Mutating a minibinder against RecO

The target is the DNA repair protein RecO: MARELKEVQGIIFKRQKYKEADLLAKIITKQSGIITLIVKGAMRPKSKLSAATLNFSAGTYVIYTSGHGLSNLRTYKKVQQFDALYRDLTKNAYVSFIFDLIDHAFVEYQPLGQYYNLAVFALEKISAGVDSEMITQIVQMKMLSAYGVKPELSHCVICGKEKGIFDYSIKLGGVICSDHFNVVESRLHLKPKETAILRTIGLLPIERLGTIKVSEESKRATRKAIDRIYRETIDLNLKTKKFLDELKLF

The starting minibinder is: MKEEKKEEREEIMQELYEIFKKFFQKFKDLIEETKDPEIKRLIKKMIKQYIKFFNKLIKEIFER

Structure prediction before any mutation:
Amino acid sequence: MARELKEVQGIIFKRQKYKEADLLAKIITKQSGIITLIVKGAMRPKSKLSAATLNFSAGTYVIYTSGHGLSNLRTYKKVQQFDALYRDLTKNAYVSFIFDLIDHAFVEYQPLGQYYNLAVFALEKISAGVDSEMITQIVQMKMLSAYGVKPELSHCVICGKEKGIFDYSIKLGGVICSDHFNVVESRLHLKPKETAILRTIGLLPIERLGTIKVSEESKRATRKAIDRIYRETIDLNLKTKKFLDELKLF
Amino acid sequence: MKEEKKEEREEIMQELYEIFKKFFQKFKDLIEETKDPEIKRLIKKMIKQYIKFFNKLIKEIFER
């Protein structure tokens, strides 16, 4: 495919040195999926391209791309920085993990669809001071689908029951109603309200989740459940997750 | 030139975060390698101080 000049909306989330004077910057884009950009001359003092490609910069970028491999950053239009993420080590850690999780679910240039909106949602809500842990749990529950392990949350996986008291079974890949608690040995033994939280954050569109409030006890329980689901169904070992978990112990 | 000062601060902050993450990982690796429980406890205490200093540093940079 021939190279073309293309305008994309996106979020920079990773960068590294490249050759003597350049940077590689990864960007999640609305139009073109995840792309690695060469940012020429970015290591020179006062480079405007360097400033526009700091992690979690978001805006409109003009790129020169063939739709595969490395693309070039040519210029940018309005680009926003999110100071709140650099003021708070924990917020930075959460957002870093979220973007790393999204990045690992897709090959470059694969259309992201709803997952671009999920990245924007997470960036904006955490920057605004909404509960970073809850936003991250929302992202993790929605990202299970992107990893090919979409849980059945709308009804009991055994009998189809939609209402009642539920628990979660990793082996069966979804929720089970209380009629089947005694026949499913691999269930997580979540309290009914904890399973209800997982169902809510997994099923509802993100537009309806920005004000969710959960007790600290329930949040810890759902954190453990989500981490166990990931550990047992996805072969993923992200350094950003390890950093986040270890940072939270101090 | 308020925007240039803000951009320089954000570039410095990104570098500091990368440095912090690298050293934090090295300290965690050292805890895992350490068998003496008292030495392990002292390394954990050092990590807590490292986090406190980093948090103070970022706060002071943003208050400039």

All structures and binding outcomes here are computational predictions, and none has been measured experimentally.

The first mutant is K21Q/F24Y/I51N. On binder helix 1, Lys21 touches RecO Phe243, and Phe24 lies against RecO Phe243, Glu246 and Phe250. Ile51, on helix 2, meets RecO Leu247 and Phe250. The calculation strongly disfavors the combination, so the starting design remains the baseline. The binder can no longer be placed reliably. Added polarity at a hydrophobic patch may be responsible, but no single mutation can be blamed.

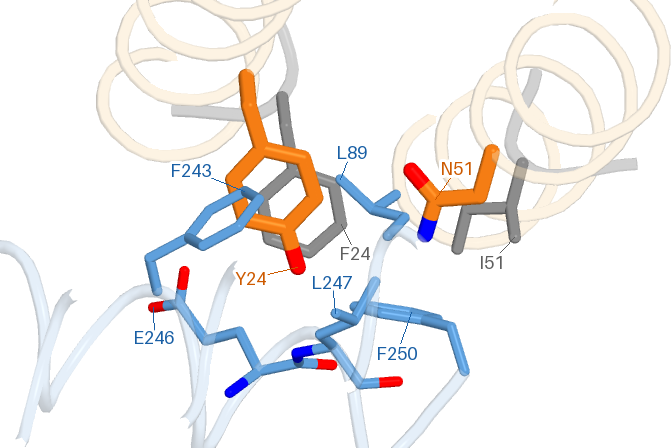
F24Y/I51N near RecO Phe243, Leu247 and Phe250, with old side chains gray, new ones orange and target residues blue. Dashes in these pictures mark polar contacts in a single prediction; the text follows the consensus of the predictions, so the two can differ.

E7I replaces a helix 1 glutamate that rests on RecO Ala51. It is predicted to weaken binding. Isoleucine touches the same alanine, so the contacts leave the loss unexplained.

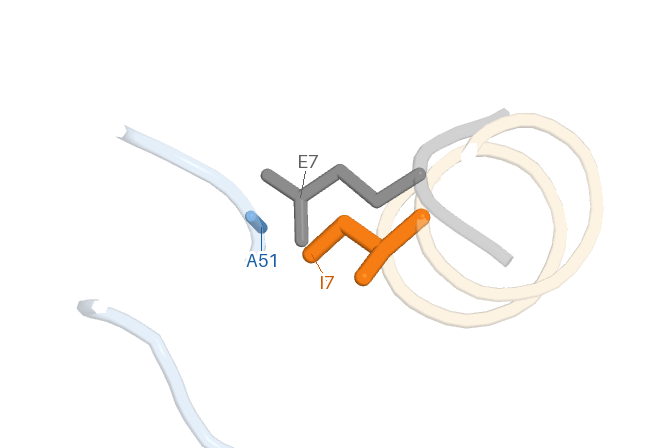
E7I beside RecO Ala51.

K21Y puts an aromatic ring where the binder's lysine lies against RecO Phe243. The modelled interface deteriorates. Tyrosine keeps that contact, and binder Lys28 even gains a salt bridge to RecO Glu246. The contacts offer no clear cause, though a rigid ring may fit here less easily than a flexible chain.

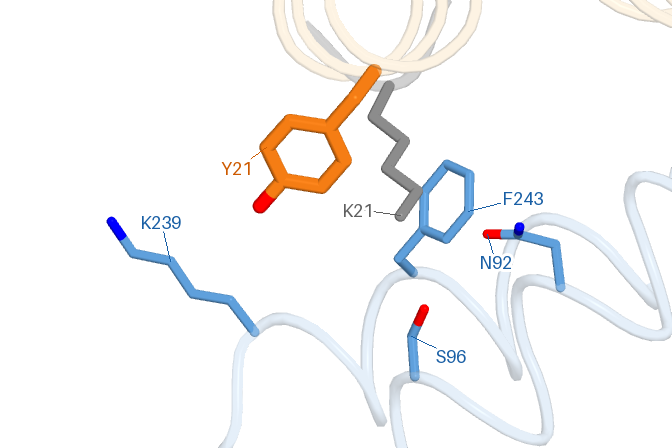
K21Y with RecO Asn92, Lys239 and Phe243.

E8Q/F24W/I51F alters binder Glu8, which has no stable contact, and enlarges Phe24 and Ile51, which both touch RecO Phe250. Predicted binding is much weaker, and the model finds no dependable binding arrangement. The bigger rings may crowd the patch, although their effects cannot be separated.

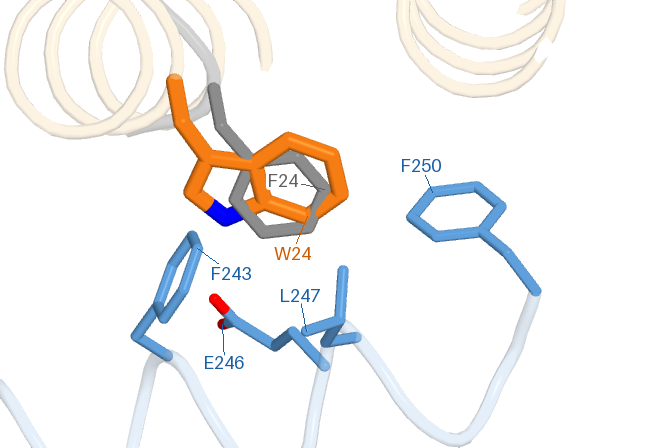
F24W among RecO Phe243, Glu246, Leu247 and Phe250.

In E4R/E11N, both mutations lie early in helix 1, where Glu4 has no lasting partner and Glu11 leans on RecO Leu54. The pair is disfavored by the calculation. Asn11 trades the leucine contact for a hydrogen bond to RecO Ser50. Further away, binder Lys28 pairs with RecO Glu246, while binder Phe62 leaves RecO Tyr86. The new polar contacts apparently do not repay the lost packing.

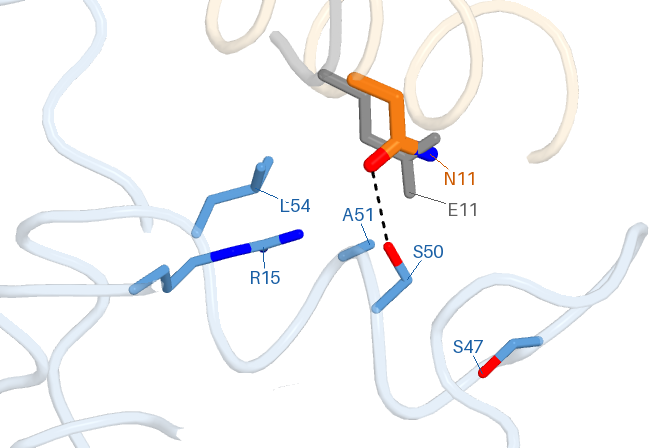
E11N near RecO Arg15, Ser50 and Leu54.

F24L changes only the binder ring that meets RecO Phe243, Glu246 and Phe250. The modelled interface deteriorates severely, leaving no trustworthy placement. Since leucine is also hydrophobic, the site seems to need the size and flat shape of phenylalanine.

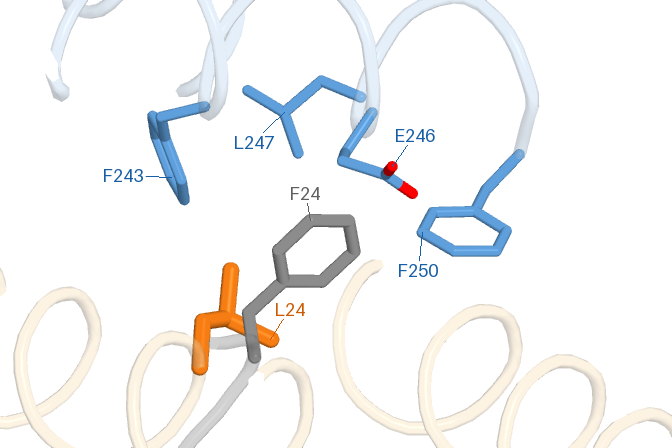
F24L facing RecO Phe243, Glu246 and Phe250.

M13Q/I58Q introduces amides at Met13 on helix 1, which contacts RecO Tyr86, and Ile58 on helix 2, which contacts RecO Arg87. Binding is predicted to weaken. Both glutamines keep those neighbors, and Gln58 also touches Tyr86 and hydrogen-bonds to its backbone. However, binder Tyr17 loses its own bond to that backbone while gaining one to RecO Asn92, and binder Phe62 comes off Tyr86. The new amide may be competing with an existing interaction.

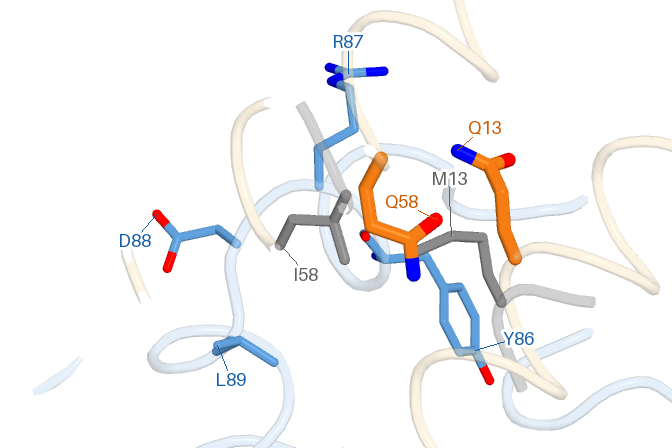
M13Q/I58Q around RecO Tyr86, Arg87 and Leu89.

K21D shortens the binder side chain lying on RecO Phe243 and reverses its charge. This is heavily disfavored by the calculation, and the binder's position becomes uncertain. Aspartate probably brings a charge close to the ring while lacking the carbon chain needed to cover it.

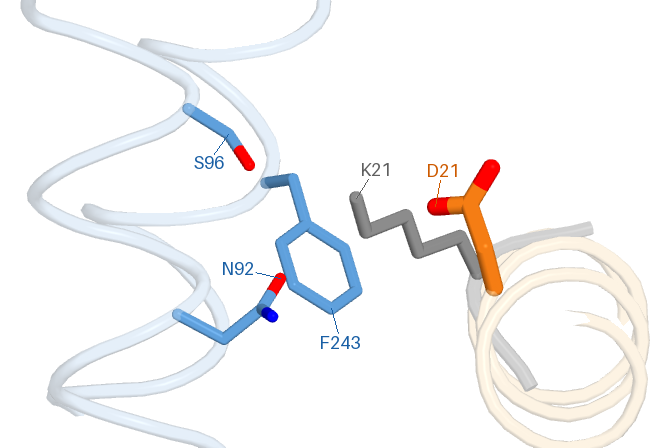
K21D with RecO Asn92, Ser96 and Phe243.

With F24Q, an amide takes the place of the binder ring against RecO Phe243, Glu246 and Phe250. A large loss of binding is predicted, and no reliable complex emerges. As with leucine, the likely problem is the missing phenyl ring, here compounded by polarity.

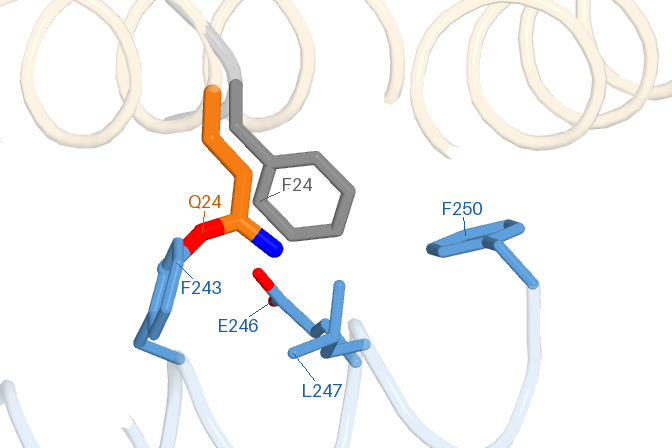
F24Q next to RecO Phe243, Leu247 and Phe250.

K6H changes a helix 1 lysine that only grazes RecO Asp83. The modelled interface worsens. Histidine makes no persistent contact, and because it is mostly neutral, it may forfeit a loose attraction to the aspartate.

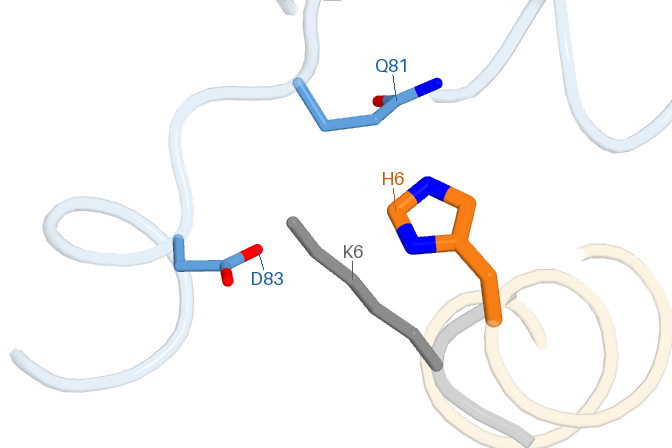
K6H near RecO Gln81 and Asp83.

E10M/N55Q involves both helices. Binder Glu10 touches RecO Gln81 and sits near the similarly charged Asp83, while binder Asn55 just brushes RecO Leu89. The pair is favored by the calculation and becomes the baseline. Met10 spreads across RecO Leu54, Gln81 and Tyr86, and Gln55 hydrogen-bonds to the Leu89 backbone. Binder Glu11 gains hydrogen bonds to RecO Ser50 and the Ala51 backbone, although binder Phe20 loses RecO Leu247. Relief of charge repulsion, added packing and glutamine's longer reach could all contribute.

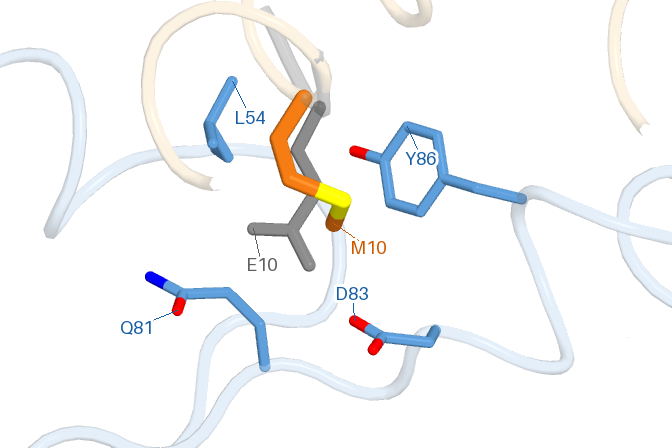
E10M among RecO Leu54, Gln81, Asp83 and Tyr86.

M10G/M13I/K48M removes that new methionine side chain and also changes binder Met13, on RecO Tyr86, and Lys48, on RecO Phe250. Predicted binding is essentially unchanged, and the baseline stays. Ile13 and Met48 keep the same partners, Gly10 scarcely reaches RecO Leu54, and binder Lys6 loses a salt bridge to RecO Asp83. Methionine's packing may therefore be dispensable, unless the other mutations compensate.

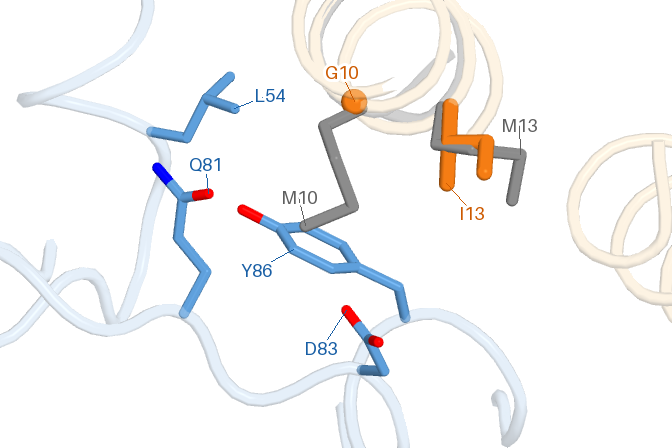
M10G/M13I with RecO Leu54, Gln81 and Tyr86.

F20Y/K28G/F62H spans the interface. In the baseline, binder Phe20 touches RecO Leu89 and Phe243, binder Lys28 touches RecO Glu246 and Phe250, and Phe62, near the end of helix 2, covers RecO Asp83, Tyr86 and Arg87. The modelled interface deteriorates sharply. Tyr20 retains only Phe243, His62 retains only Arg87, and Gly28 makes little contact. Binder Tyr17 loses its bond to the Leu89 backbone, and binder Phe24 leaves Phe250. This widespread loss probably outweighs new contacts with RecO Lys239 and Lys242.

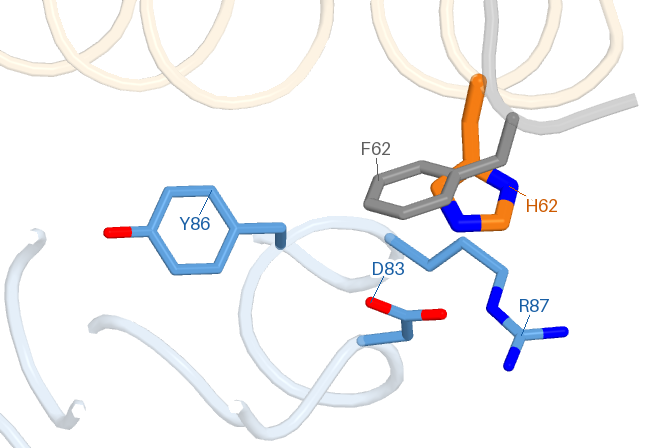
F62H beside RecO Asp83, Tyr86 and Arg87.

E7L/E11K/F20I stays within helix 1. Glu7 rests on RecO Ala51, Glu11 now forms a salt bridge with RecO Arg15 alongside its hydrogen bonds, and Phe20 spans RecO Leu89 and Phe243. The calculation disfavors this mutant. Leu7 shifts to RecO Gln81, Lys11 keeps its packing without the polar bonds, and Ile20 misses Leu89. Binder Phe24 also slips off RecO Glu246 and Phe250. Both the charge reversal near arginine and the lost ring are plausible causes.

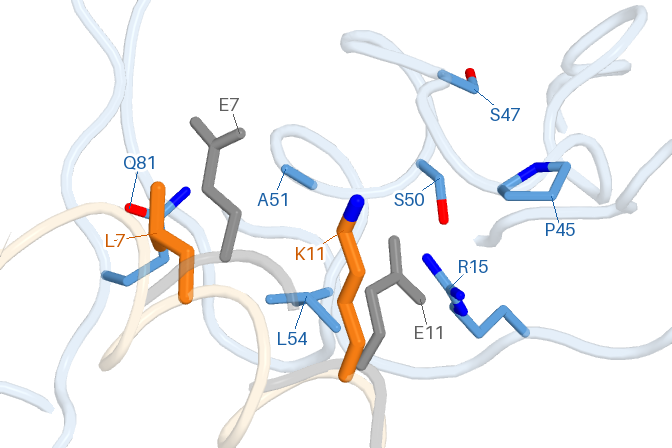
E7L/E11K near RecO Arg15, Ser50, Ala51 and Gln81.

F20L/F62K replaces the binder ring spanning RecO Leu89 and Phe243 and the one covering RecO Asp83, Tyr86 and Arg87. It is predicted to weaken binding greatly. Leu20 holds only Leu89, while Lys62 forms a salt bridge with Asp83 and abandons its other partners. Binder Lys6 and Glu11 lose their salt bridges too. A new charge pair seems a poor substitute for broad aromatic packing.

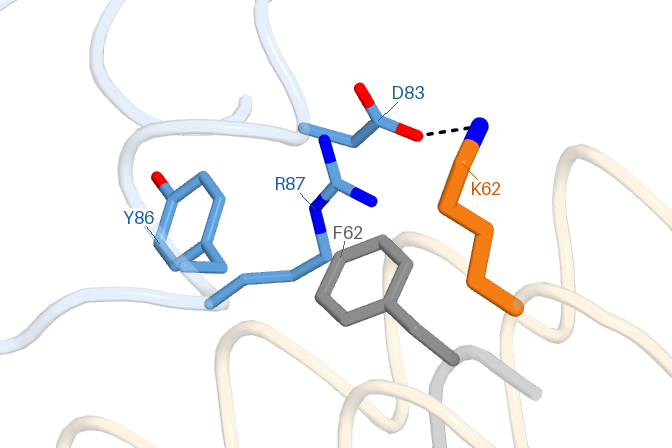
F62K with RecO Asp83, Tyr86 and Arg87.

K28V places a short, branched side chain where a helix 1 lysine lies along RecO Glu246 and Phe250. The modelled interface improves, and the mutation joins the baseline. Valine touches just Glu246. Binder Lys21 gains a hydrogen bond to RecO Asn92, but binder Met10 loses RecO Leu54, and binder Glu32 approaches the like charge of Glu246. These mixed changes do not readily explain the gain.

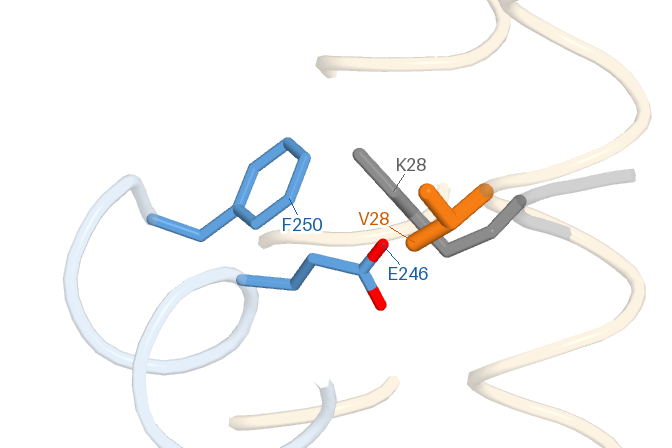
K28V against RecO Glu246 and Phe250.

E3K/Q14E/K21Q again alters helix 1. Glu3 has no regular partner. Gln14 touches RecO Arg15 and Leu54 and hydrogen-bonds to RecO Asn55 and Tyr86, while Lys21 contacts RecO Asn92 and Phe243. The combination is predicted to strengthen binding and is carried forward. Glu14 forms a salt bridge with Arg15 while still bonding to Tyr86 and the Asn55 backbone, and Gln21 stays on Phe243. Binder Glu11 gives up Arg15, binder Glu7 bonds to RecO Gln81, and binder Met10 regains Leu54. The new charge pair is a likely contributor, though it is not tested alone. Glutamine's acceptance at position 21 also suggests that the first mutant suffers mainly from F24Y, I51N or both.

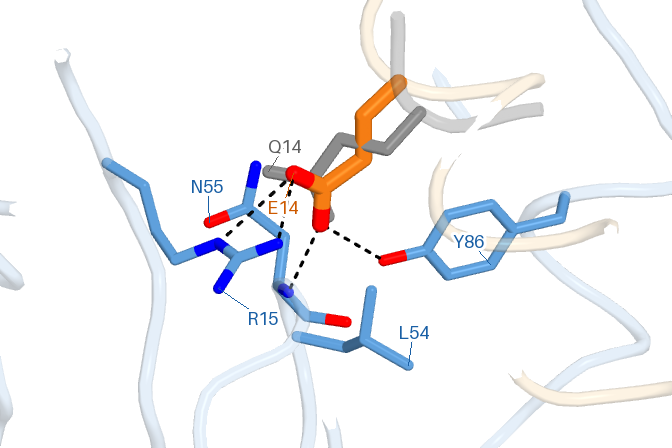
Q14E among RecO Arg15, Leu54, Asn55 and Tyr86.

The best design carries E3K/E10M/Q14E/K21Q/K28V/N55Q. Its interface is modelled with confidence, and the calculation strongly favors it over the start.

Its sequence is: MKKEKKEERMEIMEELYEIFQKFFQKFVDLIEETKDPEIKRLIKKMIKQYIKFFQKLIKEIFER

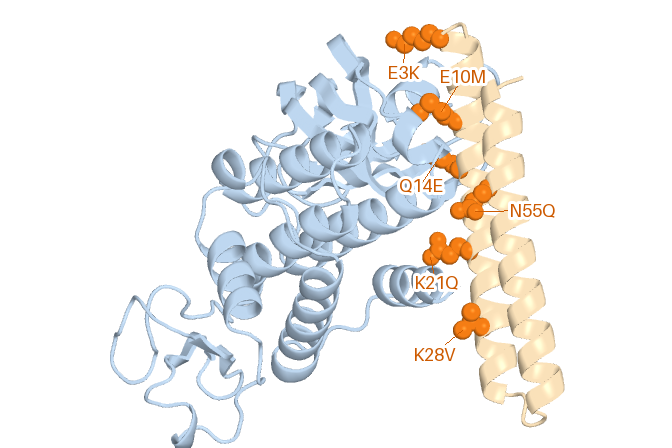
The final complex, with RecO pale blue, the binder pale orange and side chains that differ from the start as orange spheres.

The predictions favor a binder that covers RecO Leu89, Phe243, Leu247 and Phe250 with well-fitted hydrophobic side chains. Binder Phe24 has the clearest support, while the case for Phe20 and Ile51 rests on combined mutations. Around RecO Tyr86 and Arg87, the favored designs retain binder Tyr17, Ile58 and Phe62.

Elsewhere on the binder, the calculations prefer glutamate at 14 facing RecO Arg15, lysine at 6 and an uncharged residue at 10 near RecO Asp83, and the original glutamates at 7 and 11. Valine suits position 28, glutamine at 55 reaches RecO Leu89, and position 21 accepts flexible lysine or glutamine. The predictions argue against aspartate or tyrosine at 21, against resizing the interface phenylalanines or making them polar, and against giving up their packing for an extra hydrogen bond or salt bridge.